Scientist: The target is a GSKIP domain-containing protein from Neoptera, possibly just one domain of it.
Target sequence: MESNGETIIQWKKEAQSVLNDIKLHVQDVELSNLQPPSSGVYFNITTLENKKFCIYLGRPGFKVVGNNYDDITIVNNNQVYETPYALLNNISDQYAQSFENLITNKLLELKEKN
Starting minibinder, 84 residues: MSEEEEELEEALRKVFGEKYEESPSYKVIAEFLLQVARRRGREFVELFLSTDEKSLREFFDFLLKEIPGAIEVARAKIRKEESQ

Predicted complex (target, then binder):
């Protein structure tokens, strides 16, 4: 009986952690204005490319559910991402490129150190 | 699979053979690196091939720390394949 209340609080905490983790990698990220389901939470992203998405976060992971803020009209998307970084690699080419540059530069750094 | 991807995969198996076969997180990291090689081509592969084993091990340790969900993603994919 109490699991719904604690589940909603847990998903809001998880969403806030995600917002904090990725806010420097996007133009904007915020909780959705949609009523959250008991099974998870919605949040909205504007990528560095100025593309907008609505994201569901729940037990399966991250899933694009809309191509605009507060949009849950995508019903045939089977792609679920386990991390916000995997999600961003897919929906933001500028993030994907910067991440690949980061890991390449790290490899160069380690090679030069050793 | 391209020649670049095959060379990278062979190098990964040489350096991480036991972990590559036994660790889901190493498989996920390896697949990610193959994807980078596909996008960047010879430049990335040559960098990798010219890097010493110690540096490659430190590089993987860095990636494991910077991709915190990699283990869970790898385990979920492996469980799904095994249950089918």
């Amino acid at each position: 009986m109490e699991s719904n209340g604690e589940t909603i609080i847990q998903w809001k905490k998880e969403a806030q952690s995600v917002l904090n983790d990725i806010k420097l990698h996007v133009q904007d990220v915020e909780l959705s204005n949609l009523q959250p389901p008991s099974s998870g939470v919605y949040f909205n992203i504007t990528t560095l490319e100025n593309k907008k998405f609505c994201i569901y976060l729940g037990r399966p992971g991250f899933k694009v559910v809309g191509n605009n803020y507060d949009d849950i009209t995508i019903v045939n998307n089977n792609q679920v991402y386990e991390t916000p970084y995997a999600l961003l690699n897919n929906i933001s080419d500028q993030y994907a490129q910067s991440f690949e540059n980061l890991i390449t530069n790290k490899l160069l750094e380690l090679k030069e150190k050793n | 699979m391209s020649e670049e991807e095959e060379e990278l995969e062979e190098a990964l198996r040489k350096v991480f053979g036991e972990k590559y076969e036994e660790s889901p997180s190493y498989k996920v990291i390896a697949e990610f690196l193959l994807q980078v090689a596909r996008r960047r081509g010879r430049e990335f592969v040559e960098l990798f091939l010219s890097t010493d084993e110690k540096s490659l091990r430190e590089f993987f340790d860095f990636l494991l720390k910077e991709i915190p969900g990699a283990i869970e993603v790898a385990r979920a994919k492996i469980r799904k394949e095994e249950s089918q």
Where does it sit?

Colleague: Along the target's last helix, covering hydrophobic Phe99, Ile103, Leu107 and Leu110, with charged Glu100 and Lys113 nearby. All structures and outcomes here come from computation, not measurement.

Scientist: Each variant alters the baseline, the best binder so far. In T51V/A70H, Thr51 touches target Leu107 and Lys111, while Ala70 has no steady contact. Better or worse?

Colleague: Better in the prediction, so it becomes the baseline. The pose shifts, Val51 keeps only Lys111, and His70 hydrogen-bonds to target Asp21 and rests against Pro84. That new polar anchor may explain the gain, though neither substitution is isolated.

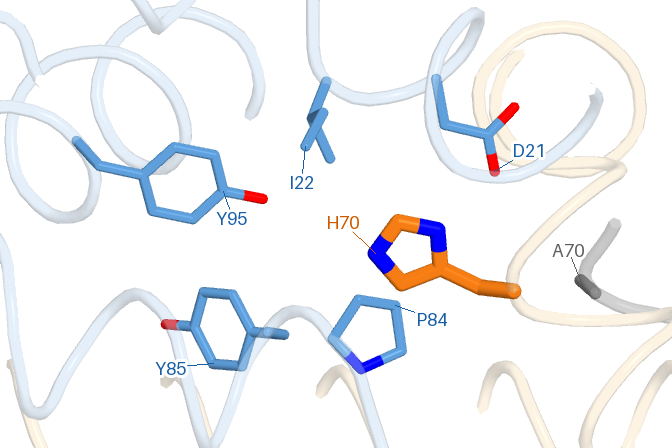
A70H near target Asp21 and Pro84, with the old binder overlaid on the new pose, the old side chain gray, the new orange and target residues blue. These views use one predicted model apiece and draw its polar contacts as dashes; a bond that most other predictions lack is treated as absent in the text.

Scientist: Which way would E58R/F59E move binding? Glu58 pairs with target Lys113, and Phe59 lies against Ile103, Lys106, Leu107 and Leu110.

Colleague: Sharply downward, by prediction. No reliable pose emerges. Like charges facing each other and a carboxylate in a hydrophobic patch could both contribute.

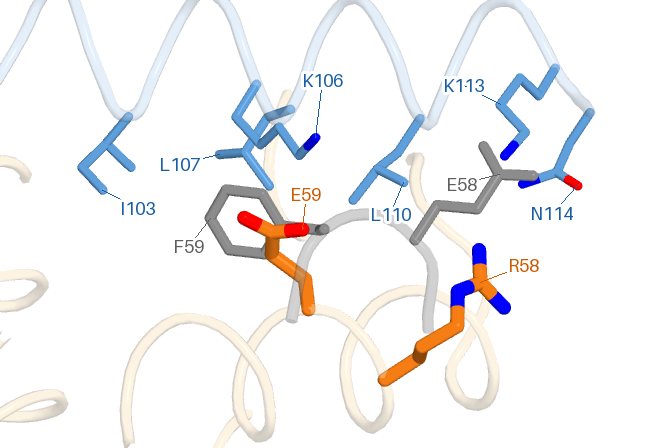
E58R/F59E with target Ile103, Leu107, Leu110 and Lys113.

Scientist: How should F32I/I67E rank? Both old residues touch target Phe99, and Phe32 also meets Tyr85 and Ile103.

Colleague: Below the baseline, as modelled. The binder shifts, Ile32 retains only Phe99, and Glu67 lies against target Phe99 and Leu102. Reduced packing or a charge on nonpolar surface might be responsible.

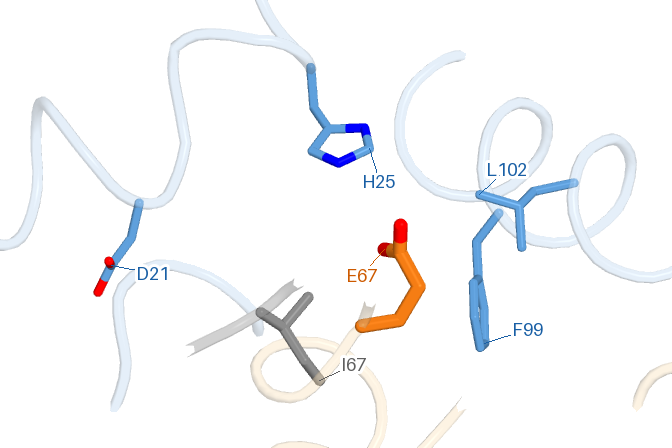
I67E with target Asp21, His25, Phe99 and Leu102.

Scientist: Could A74L weaken the interaction? Ala74 has no steady target contact.

Colleague: Yes, it is predicted to weaken it greatly. Leucine finds no steady partner either, and binder Gln35 and Arg39 lose contacts. Perhaps the bulk disturbs the binder's own packing; the contacts don't settle it.

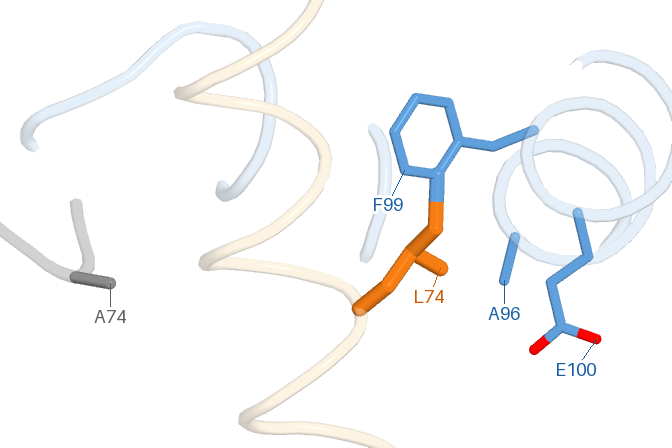
A74L, with the old binder overlaid on the new pose and target Ala96, Phe99 and Glu100 drawn.

Scientist: Give me the direction for F44W/K77E. Phe44 contacts target Ile103, Thr104 and Leu107, while Lys77 grazes Arg59, Pro60 and Glu82.

Colleague: Downward: computed binding deteriorates. In a shifted pose, Trp44 hydrogen-bonds to Thr104 but leaves both hydrophobic partners, and Glu77 makes no lasting contact. The bond may not repay the lost packing.

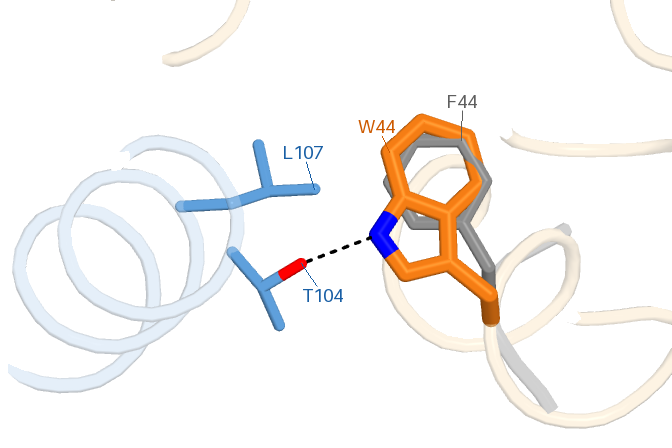
F44W beside target Thr104 and Leu107, with the old binder overlaid on the new pose.

Scientist: Does V36S/V73T help or hurt? Val36 touches target Tyr85 and Glu100; Val73 touches target Glu14 and Phe62.

Colleague: It hurts predicted binding badly. Ser36 only brushes the target, and Thr73 gains a hydrogen bond to Glu14 but loses that phenylalanine. Both give up nonpolar surface, a plausible cause.

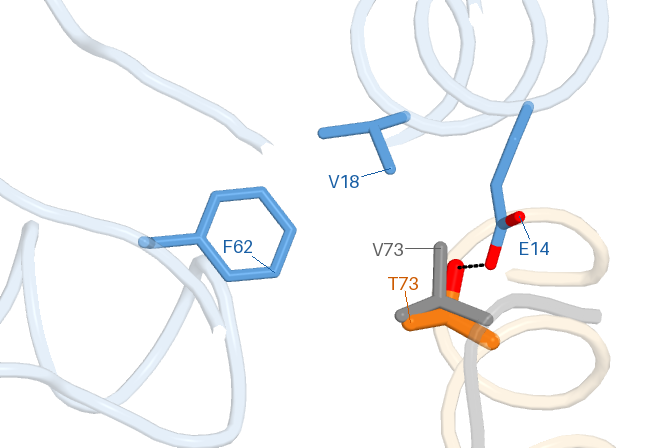
V73T with target Glu14, Val18 and Phe62.

Scientist: Would F59Y bind better or worse? Phe59 sits in the patch around target Ile103 and Leu107.

Colleague: Worse, the model says. Tyrosine keeps those partners and hydrogen-bonds to Ile103's backbone, but the pose shifts and binder Gln35 and Arg39 lose contacts. Accommodating the hydroxyl seems to cost more than it returns.

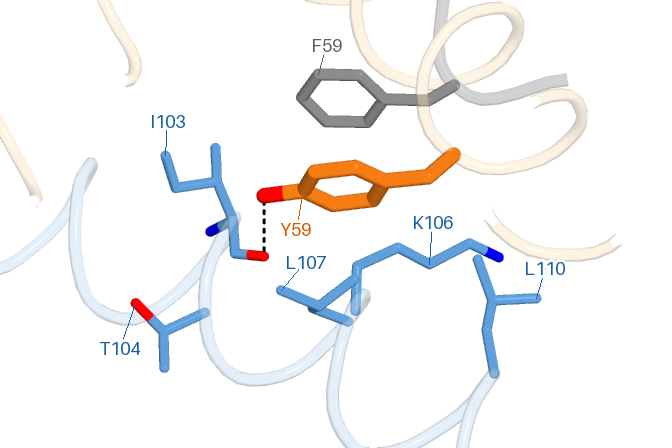
F59Y with target Ile103, Lys106, Leu107 and Leu110.

Scientist: Where would K54R/F62Q move binding? Lys54 skims target Asn114, and binder Phe62 rests on target Leu102 and Lys106.

Colleague: Far downward, in the prediction. The pose changes and neither new residue holds a contact. Losing the aromatic ring is the likelier cause, since Lys54 touches so little.

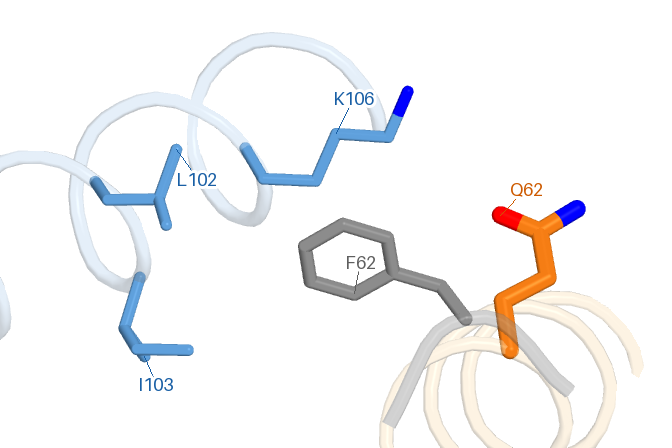
F62Q with target Leu102, Ile103 and Lys106.

Scientist: How would V36L/L47S rank? Val36 meets target Tyr85 and Glu100, and Leu47 covers Thr104, Leu107 and Leu108.

Colleague: Far below the baseline in predicted binding, with no dependable pose. Serine probably leaves the target's leucines uncovered, though Leu36 could also crowd the interface.

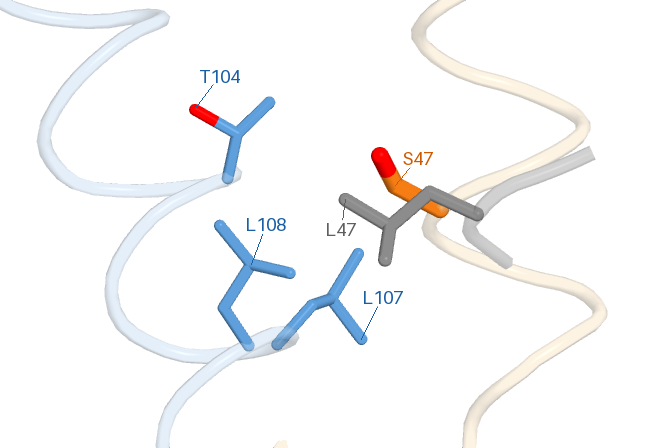
L47S overlaid on the baseline pose, with target Thr104, Leu107 and Leu108.

Scientist: Could Q35M/F59Y weaken it? Gln35 leans on target Tyr85, and Phe59 occupies its hydrophobic patch.

Colleague: Yes, a large loss is predicted. As the binder shifts, Met35 leaves Tyr85, and Tyr59 bonds to Ile103's backbone but stops packing against it. The drop exceeds that of F59Y alone, suggesting methionine adds a penalty.

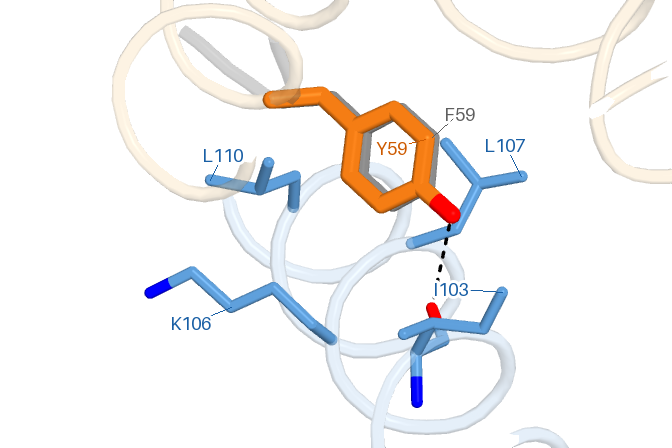
F59Y near target Ile103 and Leu107, with the old binder overlaid on the new pose.

Scientist: What direction for R39K? Arg39 forms salt bridges with target Asp93 and Glu100 and touches Asn89 and Ala96.

Colleague: Downward, as computed. Lysine keeps only the Glu100 bridge. The charge is unchanged, so arginine's reach and broad guanidinium group probably matter for spanning two acids.

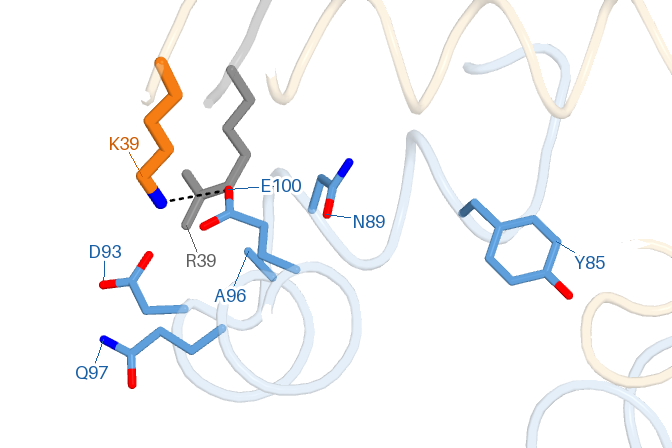
R39K with target Asn89, Asp93, Ala96 and Glu100.

Scientist: Does F59W/K80D help or hurt? Phe59 covers that same patch, and Lys80 lies against target Arg59.

Colleague: It hurts in the model. Trp59 keeps its partners and bonds to Ile103's backbone, but the pose shifts, as with tyrosine. Asp80 loses contact. Either the larger ring or the reversed charge could be responsible.

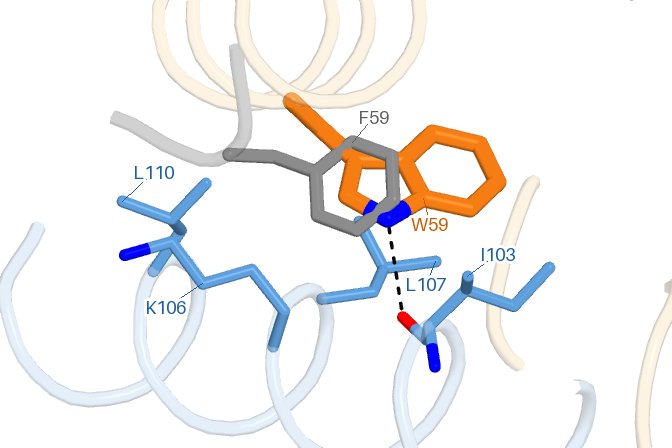
F59W with target Ile103, Lys106, Leu107 and Leu110.

Scientist: Is H70R better or worse? His70 hydrogen-bonds to target Asp21 and touches Pro84.

Colleague: Much worse, by prediction. Arginine makes no steady contact, despite the nearby acid, and the pose moves. The spot apparently needs histidine's compact shape more than a positive charge.

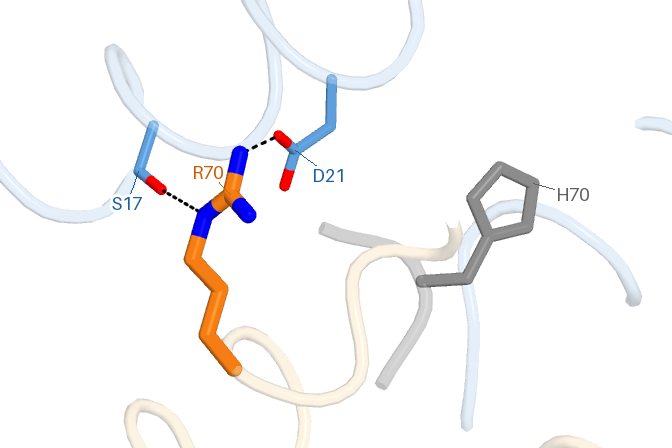
H70R near target Ser17 and Asp21, with the old binder overlaid on the new pose.

Scientist: Which way would I67Y/K77R move binding? Ile67 touches target Phe99, and Lys77 grazes Arg59, Pro60 and Glu82.

Colleague: Upward in the prediction, making this the baseline. Tyr67 keeps Phe99, reaches target Asp21 and hydrogen-bonds to His25. Arg77 forms a salt bridge with Glu82 and bonds to the backbones of all three residues lysine grazes. Either set of added contacts could explain it.

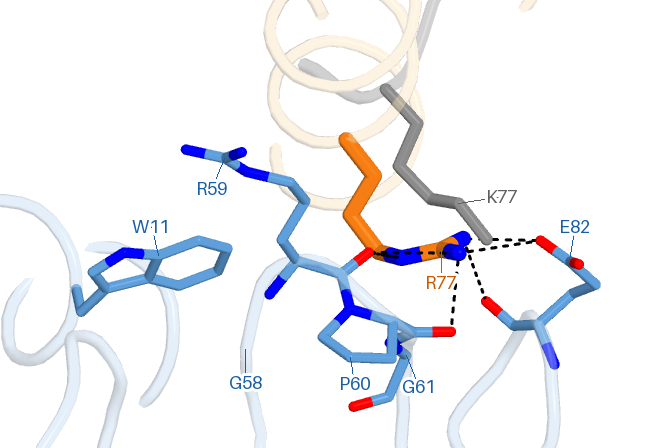
K77R with target Arg59, Pro60, Gly61 and Glu82.

Scientist: How should E58L/Y67W rank? Glu58 touches target Leu110 and pairs with Lys113; Tyr67 meets Asp21, His25 and Phe99.

Colleague: Below the baseline, as predicted. Leu58 keeps Leu110 but loses the salt bridge, and Trp67 gains target Ile103 but loses the His25 bond. Extra nonpolar surface seemingly cannot replace those polar links.

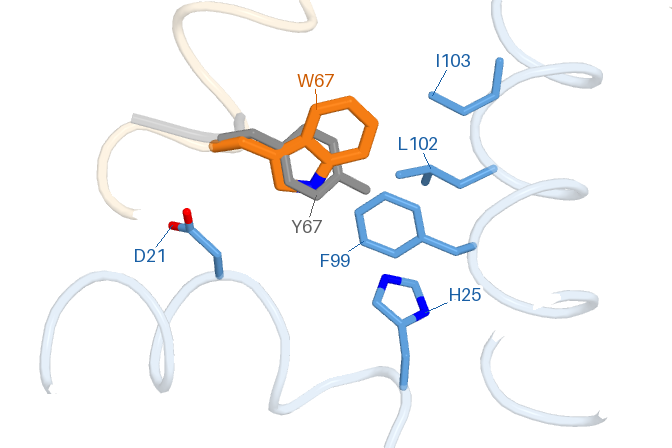
Y67W with target Asp21, His25, Phe99 and Ile103.

Scientist: Could K80R weaken the interaction? Lys80 rests against target Trp11 and Arg59.

Colleague: Unlikely; it is predicted to strengthen it greatly, and becomes the baseline. Arginine keeps both partners and adds a salt bridge to target Glu14. That probably drives the gain, even though binder Arg77 loses its Glu82 bridge and Pro60 bond.

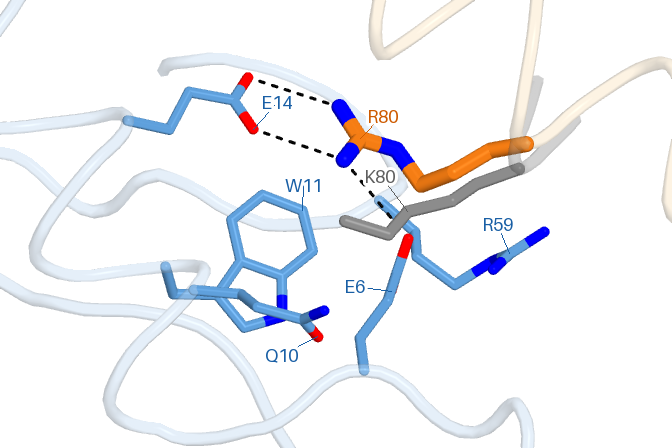
K80R with target Trp11, Glu14 and Arg59.

Scientist: What direction for F32Y/A74L? Phe32 now touches only target Phe99, and Ala74 has no steady partner.

Colleague: Steeply downward, as modelled. Tyr32 trades Phe99 for target Thr83 and Tyr85, Leu74 merely grazes the target, and binder Leu33 and Val36 lose hydrophobic contacts. A74L alone fares poorly on an earlier baseline, so tyrosine's share is unclear.

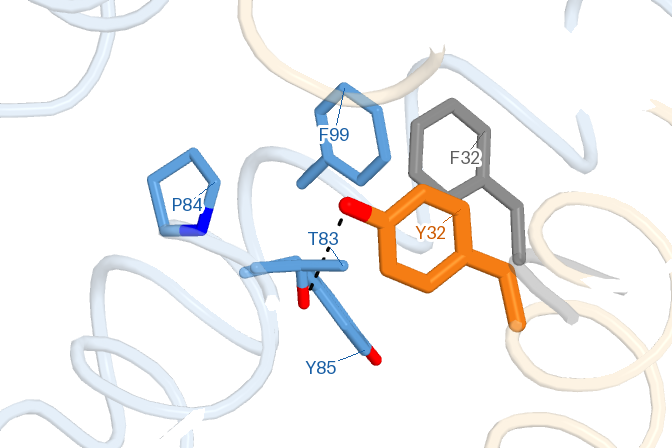
F32Y with target Thr83, Pro84, Tyr85 and Phe99.

Scientist: Which design is best overall?

Colleague: The one carrying T51V/I67Y/A70H/K77R/K80R. It has a confidently modelled interface and is predicted to bind far better than the start.
Final sequence: MSEEEEELEEALRKVFGEKYEESPSYKVIAEFLLQVARRRGREFVELFLSVDEKSLREFFDFLLKEYPGHIEVARARIRREESQ

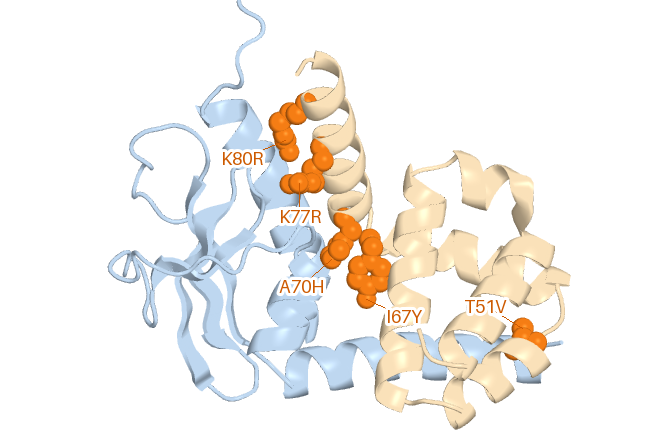
The final complex, with the target pale blue, the binder pale orange and side chains changed from the start as orange spheres.

Scientist: What does this target want from a binder?

Colleague: The predictions favor hydrophobic cover for its last helix, from binder Phe32, Val36, Phe44, Leu47, Phe59 and Phe62. Around that core they favor well-fitted polar groups: Arg39 spanning target Asp93 and Glu100, Glu58 facing Lys113, His70 on Asp21, Tyr67 reaching His25, Arg77 at the Arg59 loop, and Arg80 pairing with Glu14. Evidence is clearest for binder positions 39, 59, 70, 74 and 80, each changed alone.

They disfavor small polar or charged residues in the core, larger rings at 59, and leucine replacing Ala74. Keeping a charge is not enough if the reach changes, and a new hydrogen bond seems a poor trade when it disturbs the packing.